# Design review: a nanobody against bacterial CutC

The target is the bacterial copper homeostasis protein CutC homolog.

Target sequence: MTITIREAAVDSVEAAKQARRKGANRIELSSHLELGGLTPDTRTIIDTLMAVEDVPVVIMVRPRGGDFAYDDAELQQMQDSLQQIADLGGQYVTFGVVRNHQLDFDAMMLLINHAHELHLEVIMHMAFDHIAQESQQNVMQWLSDHHVKRILTHGGMLETPITDLLSELQTLVNTSPPDLTILPGGGVTVANAQRIANTLGVTEVHGSKIV

Starting nanobody, numbered sequentially along the chain: QVQLQESGGGLVQAGGSLRLSCAASERDPGTIWTGWFRQGPGKEREFAAAIASIGGRTYYADSVKGRFTISRDNDKNTVYLQMNSLKPDDTAVYYCAAKVRRPAGGGLLARIDFYWGQGTQVTVSS

Predicted structure:
Amino acid sequence: MTITIREAAVDSVEAAKQARRKGANRIELSSHLELGGLTPDTRTIIDTLMAVEDVPVVIMVRPRGGDFAYDDAELQQMQDSLQQIADLGGQYVTFGVVRNHQLDFDAMMLLINHAHELHLEVIMHMAFDHIAQESQQNVMQWLSDHHVKRILTHGGMLETPITDLLSELQTLVNTSPPDLTILPGGGVTVANAQRIANTLGVTEVHGSKIV
Amino acid sequence: QVQLQESGGGLVQAGGSLRLSCAASERDPGTIWTGWFRQGPGKEREFAAAIASIGGRTYYADSVKGRFTISRDNDKNTVYLQMNSLKPDDTAVYYCAAKVRRPAGGGLLARIDFYWGQGTQVTVSS
């Protein structure tokens, strides 16, 4: 498989510039990657969009570390972040709301509808891996039906090396709706990306060390 | 194609005020925001302030929040930066910038362009 997209996870303007120079085809921009990525601040958003003009920049919408079960105030913070990202000229956002091992359909509907009103494309991140395995197929169909374009997934919990989760990832790839891209991440690096892409039959990969 | 022309720079004493203007050569309905960046001596260009085209929401770098105010006059196609309580560290070339959505075919994948003005010098003497 030819890898056409190497998405670099970065948490600063300088890291974004460096990843692009090293050949990243898409940037995922966060703050605090040590917490799994949070919403970047205003300066980081606008400076990155100005510095990296020739590839897509996917911007994290995540108000805190820890779980993905957000209360009403946190959901309002996420909506405020969507408005800010749109106002600053972002085009792509990533978020996920998961409660008790299930997708929070009401919260996801709220956020997706707001993002689409703002002309933002929506990606689901690794919050997906916290959804009960028996529910994941229904969630993939629901996300596709609501025009989410991509799911970033490790195929399981990050404590397990991705090389031990290839059969789980293969199932997600083989059963995903045609308009939904499965994006493997978490331990995908420049050294192993081609092997993983070949095994899964995918052309897109994600990592903090992907370039 | 939009051209941006800054004016209002100059020499001012610390604690003073200046108002910068950024006039756009034409209205562009695809404009997402208009704003200001600055580049001090030996420093990289940095964001200072922006105003969104829709809704008029404003955003500021922490270093200028509370001292600078960005505003828009839609009739004159002009964005202003009111700079109060100026400090020597505010000495910089101030660039107007605009981010503009261009039609590139359908969907959310429209092309986005940035436009820069020529810059106007602000010098704050102690």

All structures and binding changes here are computed predictions for each variant, not measurements.

## 1. A110F

The first candidate swaps A110 in the binder's CDR3 for phenylalanine. The alanine hydrogen-bonds through its backbone to target Q91. The swap is predicted to be severely damaging, and the starting design remains the current lead. No reliable binding mode emerges, possibly because the loop, as arranged here, has no room for a ring.

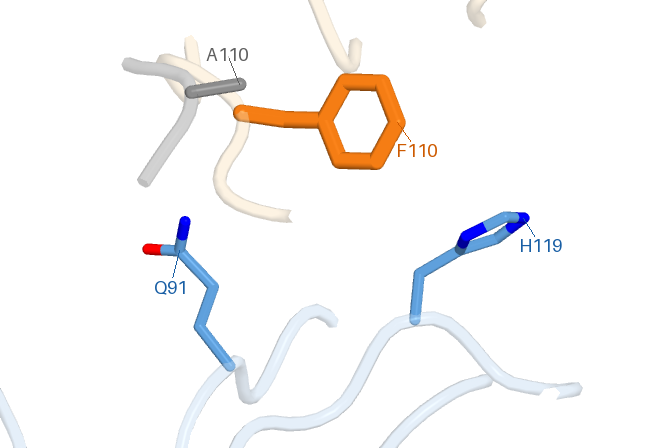
A110F beside target Q91 and H119, with the old side chain gray, the new one orange and target residues blue. The close-ups each come from a single predicted structure, whose polar contacts are dashed; the description keeps to bonds found in a majority of the models.

## 2. R101Y and L109G

Both swaps fall in CDR3, where R101 grazes target Q91 and L109 rests against target Y92. Predicted affinity falls sharply. The nanobody cannot be placed with confidence. Glycine may loosen the loop, or tyrosine may fit poorly, but the two effects cannot be separated.

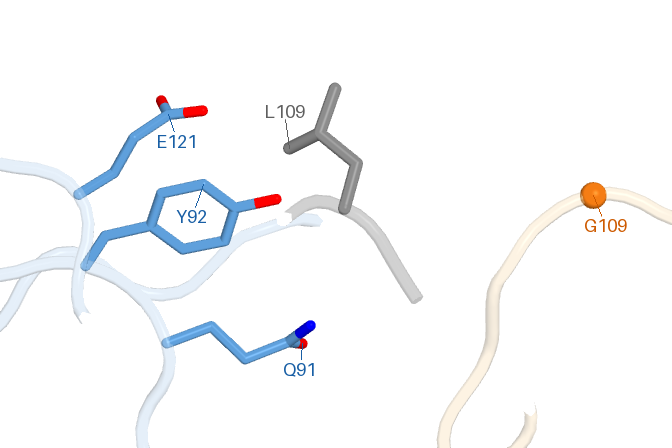
L109G laid onto the earlier design's pose, near target Q91, Y92 and E121.

## 3. R101K

Lysine replaces the CDR3 arginine that brushes target Q91, keeping its positive charge. The swap is predicted to be tolerated, with no real change, and is not kept. K101 touches Q91 just as lightly, while binder L109 loses its packing against target Y92, which suggests that this contact is dispensable.

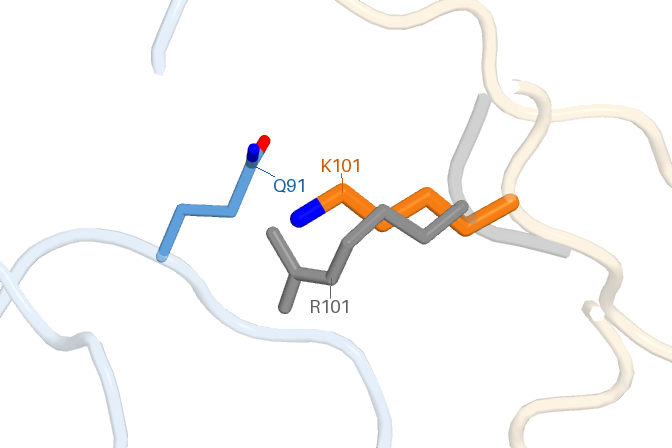
R101K next to target Q91.

## 4. Y59R

This candidate puts arginine at CDR2 position 59, where tyrosine lies against target T42, Q84, D87 and L88 and hydrogen-bonds to D87. The calculation strongly disfavors it and yields no dependable pose. Although arginine could in principle pair with D87, it probably cannot replace the broad ring lying against these helical residues.

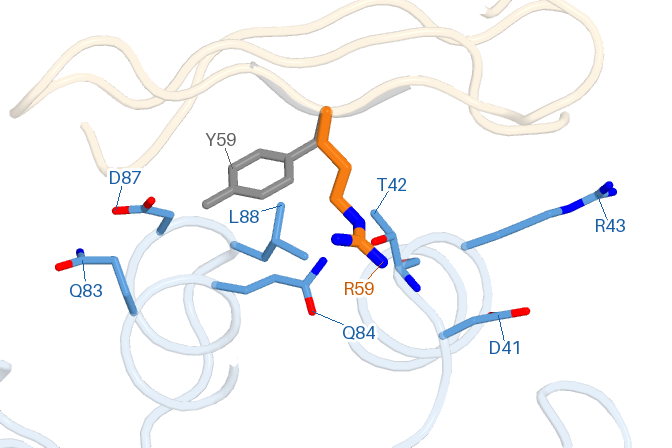
Y59R overlaid on the earlier design's pose, among target residues including T42, Q84, D87 and L88.

## 5. A50R and L109R

Arginines replace A50 in CDR2, which just reaches target I46, and L109 in CDR3, which leans on target Y92. The modelled interface deteriorates badly, leaving the binding geometry uncertain. A long, charged side chain beside hydrophobic I46 is a plausible cause, though neither swap is tested alone.

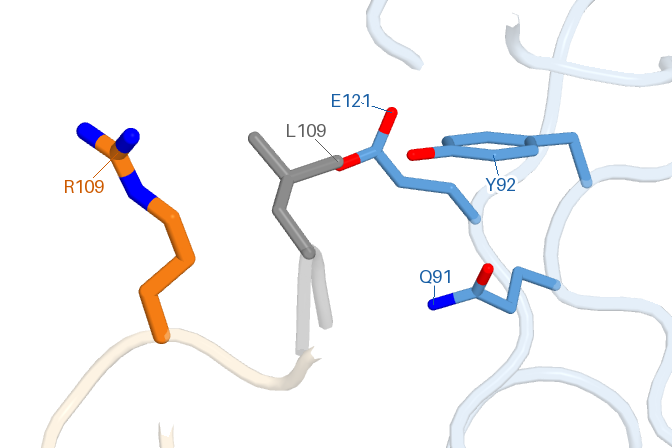
L109R laid onto the earlier design's pose, with target Q91, Y92 and E121.

## 6. R57L and L109R

Here L109R, again at the contact with target Y92, comes with R57L in CDR2. R57 packs against target Q83 and forms a salt bridge with target D87. The pair is predicted to diminish binding greatly, and no trustworthy complex results. Leucine cannot supply the charge that complements D87, but L109R may also contribute.

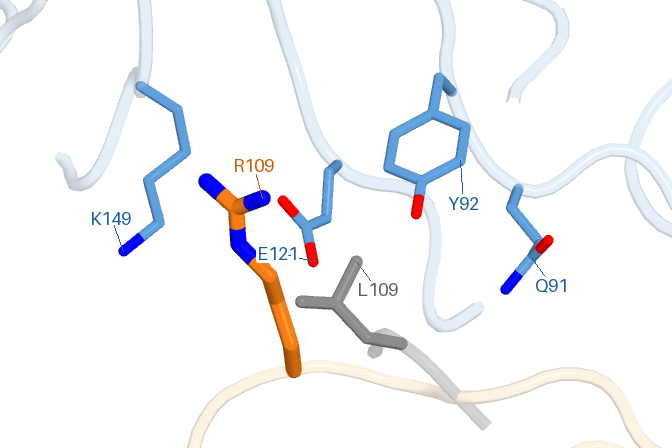
L109R near target Q91, Y92, E121 and K149.

## 7. F114Y

A hydroxyl is added to F114, the CDR3 ring that sits against target M50 and E53. Predicted affinity rises, and this candidate becomes the current lead. Y114 keeps both contacts, and binder K99 gains a hydrogen bond to the backbone of target L88. Tyrosine probably suits this boundary between a nonpolar methionine and a charged glutamate, since it preserves the ring while adding a polar tip.

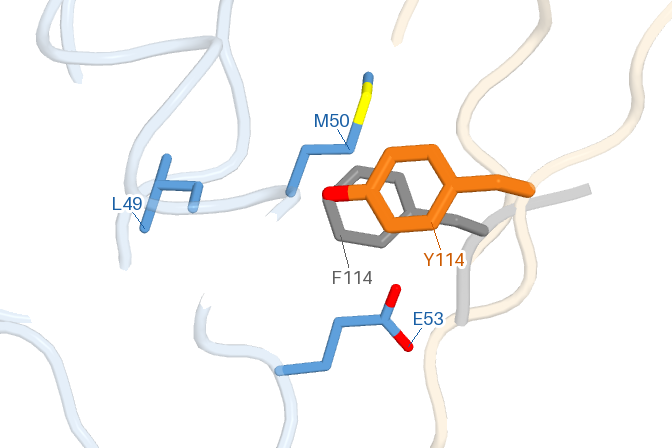
F114Y with target L49, M50 and E53.

## 8. Y59S and L108R

In the current lead, Y59 contacts target Q84, D87 and L88 and hydrogen-bonds to D87. CDR3 residue L108 touches target E121 and makes a backbone hydrogen bond to target Q91. Swapping them for serine and arginine, respectively, is predicted to be highly damaging. The resulting pose is too uncertain to interpret. A need for the tyrosine ring would fit both this result and Y59R, although L108R clouds the comparison.

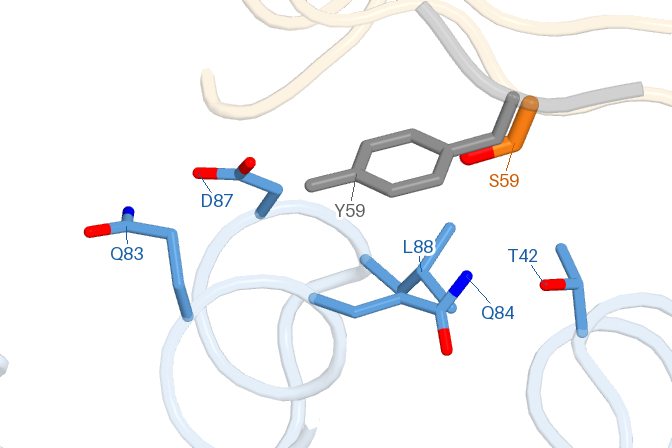
Y59S with target T42, Q83, Q84, D87 and L88.

## 9. W33S

Serine replaces W33 in CDR1, which packs against target M50 and L88 and hydrogen-bonds to the L88 backbone. The calculation disfavors the swap. S33 bonds instead to the backbone of target D87. Binder I32 and I112 gain packing on target D87 and Q91, while binder F47 and R57 lose theirs on target R43 and D87. The new contacts apparently do not make up for removing a large side chain from a hydrophobic patch.

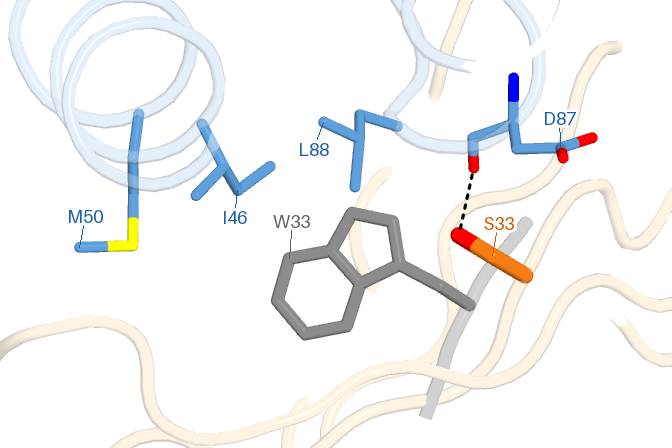
W33S beside target I46, M50, D87 and L88.

## 10. R57L and Y114M

Leucine replaces R57, which contacts target Q83 and pairs with target D87, and methionine replaces Y114 over target M50 and E53. Predicted affinity falls steeply, and the model finds no convincing placement. The candidate gives up both a salt bridge and an aromatic ring, and either loss could be responsible.

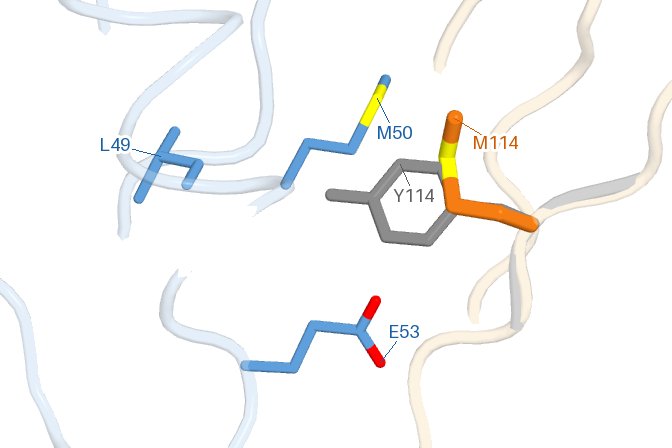
Y114M superimposed on the earlier design's pose, near target L49, M50 and E53.

## 11. K99P and L109P

Two prolines enter CDR3, replacing K99, which hydrogen-bonds to the backbone of target L88, and L109, which lies against target Y92. The combination is predicted to be advantageous and joins Y114 in the current lead. Neither proline holds a persistent target contact, and binder W33 loses its packing on target M50, so the contacts do not explain the gain. Proline restricts the backbone and may steady a useful loop shape, but neither swap can be credited alone.

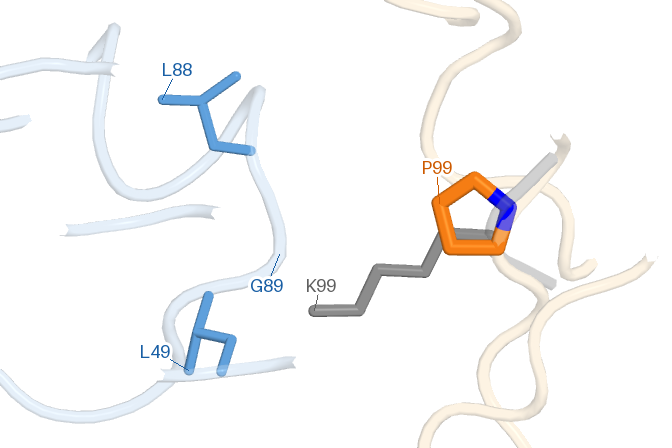
K99P with target L49, L88 and G89.

## 12. W33A and A110F

This candidate shrinks W33 to alanine and enlarges A110 to phenylalanine. W33 now contacts target I46 and L88 and bonds to the L88 backbone, while A110 has no stable partner. The modelled interface deteriorates.

A33 only skims target D87, and F110 makes a backbone hydrogen bond to target Q91 and packs against target H119. Binder I32 gains packing on D87, binder E44 a salt bridge with target K17, and binder F47 a backbone hydrogen bond to target D47. As with W33S, lost cover over L88 may outweigh the additions.

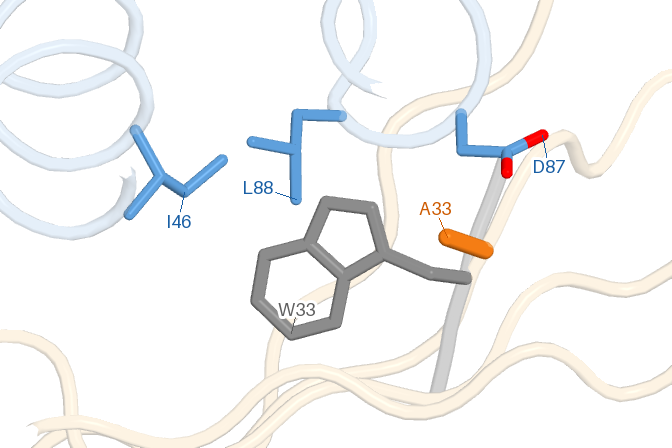
W33A near target I46, D87 and L88.

## 13. I54K and A110F

A110F is now paired with I54K in CDR2. I54 makes only glancing contact with target D87, and A110 has no lasting contact. Predicted affinity is essentially unchanged, so the current lead stands. K54 stays marginal, forming no salt bridge with D87, and F110 rests on target Q91. The contrast with candidate 1 suggests that the cost of A110F depends on its surroundings, perhaps on the prolines now in the loop.

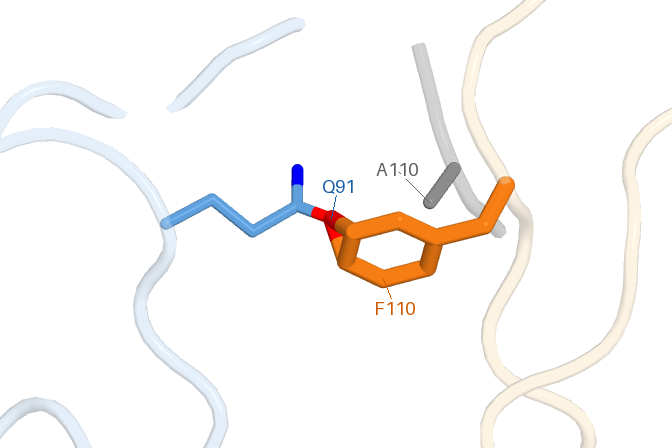
A110F beside target Q91.

## 14. W33A and P99I

Alanine again replaces W33, with its packing on target I46 and L88 and its bond to the L88 backbone. Isoleucine replaces P99, which has no consistent target contact. Together the swaps are predicted to boost binding, and both are carried into the current lead.

I99 packs against L88, while A33 scarcely reaches target D87. Binder R101 gains packing on target H119, and binder I32 and Y59 lose theirs on target G89 and L88. The links from binder E44 and F47 to target K17 and D47 also appear, but candidate 12 has them too, so they are unlikely to suffice. A reasonable inference is that I99 takes over the hydrophobic role of W33, with alanine making room. P99I is not tested alone.

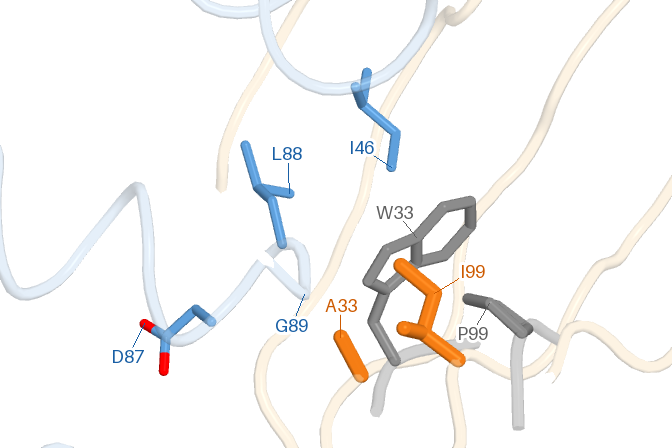
W33A and P99I with target I46, D87, L88 and G89.

## 15. I32T and Y114L

Threonine replaces I32 in CDR1, which lightly touches target A86, D87 and G89, and leucine replaces Y114 against target M50 and E53. This candidate is disfavored by the calculation.

T32 packs against D87 and hydrogen-bonds to its backbone, while L114 keeps M50 but loses E53. Among other rearrangements, binder I99 moves from target L88 to I46, and binder F47 and A110 lose their backbone bonds to target D47 and Q91. Leucine may be too short to stand in for the ring, though I32T could share the blame.

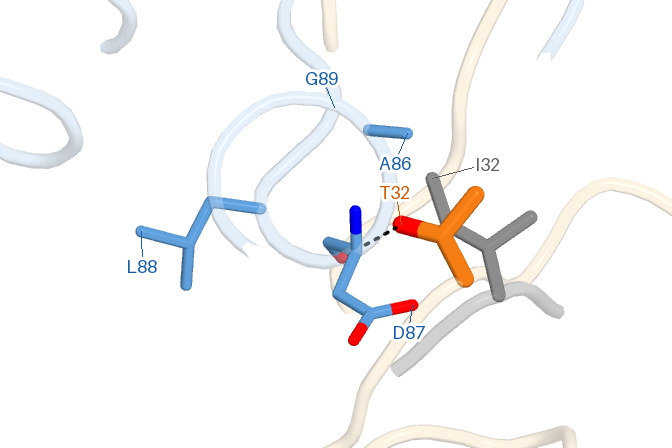
I32T with target A86, D87, L88 and G89.

## 16. I112R and Y114G

In CDR3, arginine replaces I112, which sits against target G89 and Q91, and glycine replaces Y114 over target M50 and E53. Predicted affinity falls. The pose shifts, with R112 only brushing E53 and G114 hardly meeting M50. Binder I99 trades target L88 for I46 as binder Y59 regains L88, and binder R101 and A110 lose their holds on target H119 and Q91. Removing both packing side chains probably unseats the loop.

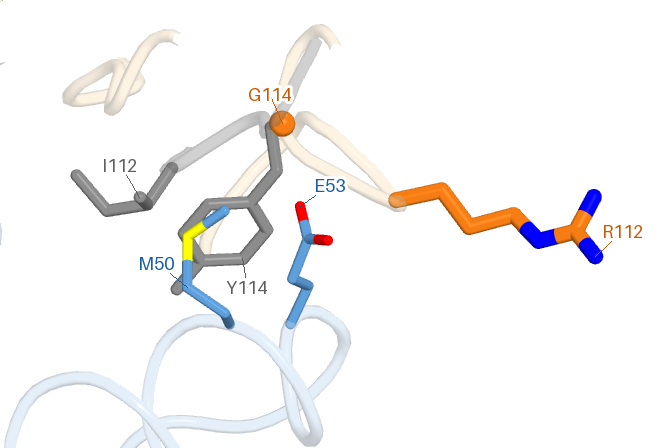
I112R and Y114G near target M50 and E53, with the old binder laid onto the new pose.

## The final design and what the target wants

Candidate 14 is the best overall, with predicted binding far better than that of the starting design. It carries W33A, K99I, L109P and F114Y.

Final sequence: QVQLQESGGGLVQAGGSLRLSCAASERDPGTIATGWFRQGPGKEREFAAAIASIGGRTYYADSVKGRFTISRDNDKNTVYLQMNSLKPDDTAVYYCAAIVRRPAGGGLPARIDYYWGQGTQVTVSS

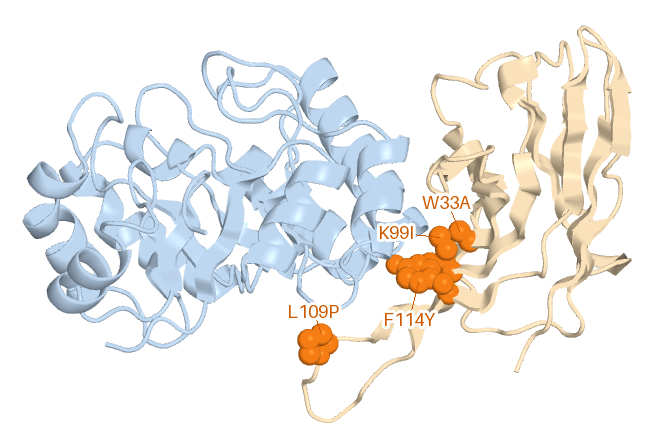
The whole final complex, with the target pale blue, the binder pale orange and side chains that differ from the start as orange spheres.

The predictions favor hydrophobic cover over the target's helical residues I46, M50 and L88. Binder framework residues F37, F47 and W116 supply it at I46 and M50, although none is varied here. At L88, the favored arrangement is binder I99 with a small residue at 33. Shrinking W33 without that replacement is disfavored in both cases tried.

Target D87 is the main polar anchor in the model, taking a salt bridge from binder R57 and a hydrogen bond from binder Y59. The calculation favors keeping that positive charge and that hydroxyl-bearing ring, with firmer evidence for Y59, which is tested alone. Binder E44 and E46 add modelled salt bridges to target K17 and R43. Binder E44 and D62 also lie near like charges, target E14 and D41, and the effect of relieving these is untested.

In CDR3, the predictions favor tyrosine at 114 across target M50 and E53, with I112 against target G89 and Q91. Packing on target Y92 appears optional. The swaps to avoid are those that remove the Y59 ring and, on the weaker evidence of paired changes, those that neutralize R57, make position 114 nonaromatic, or put arginine at binder positions 50, 108, 109 or 112.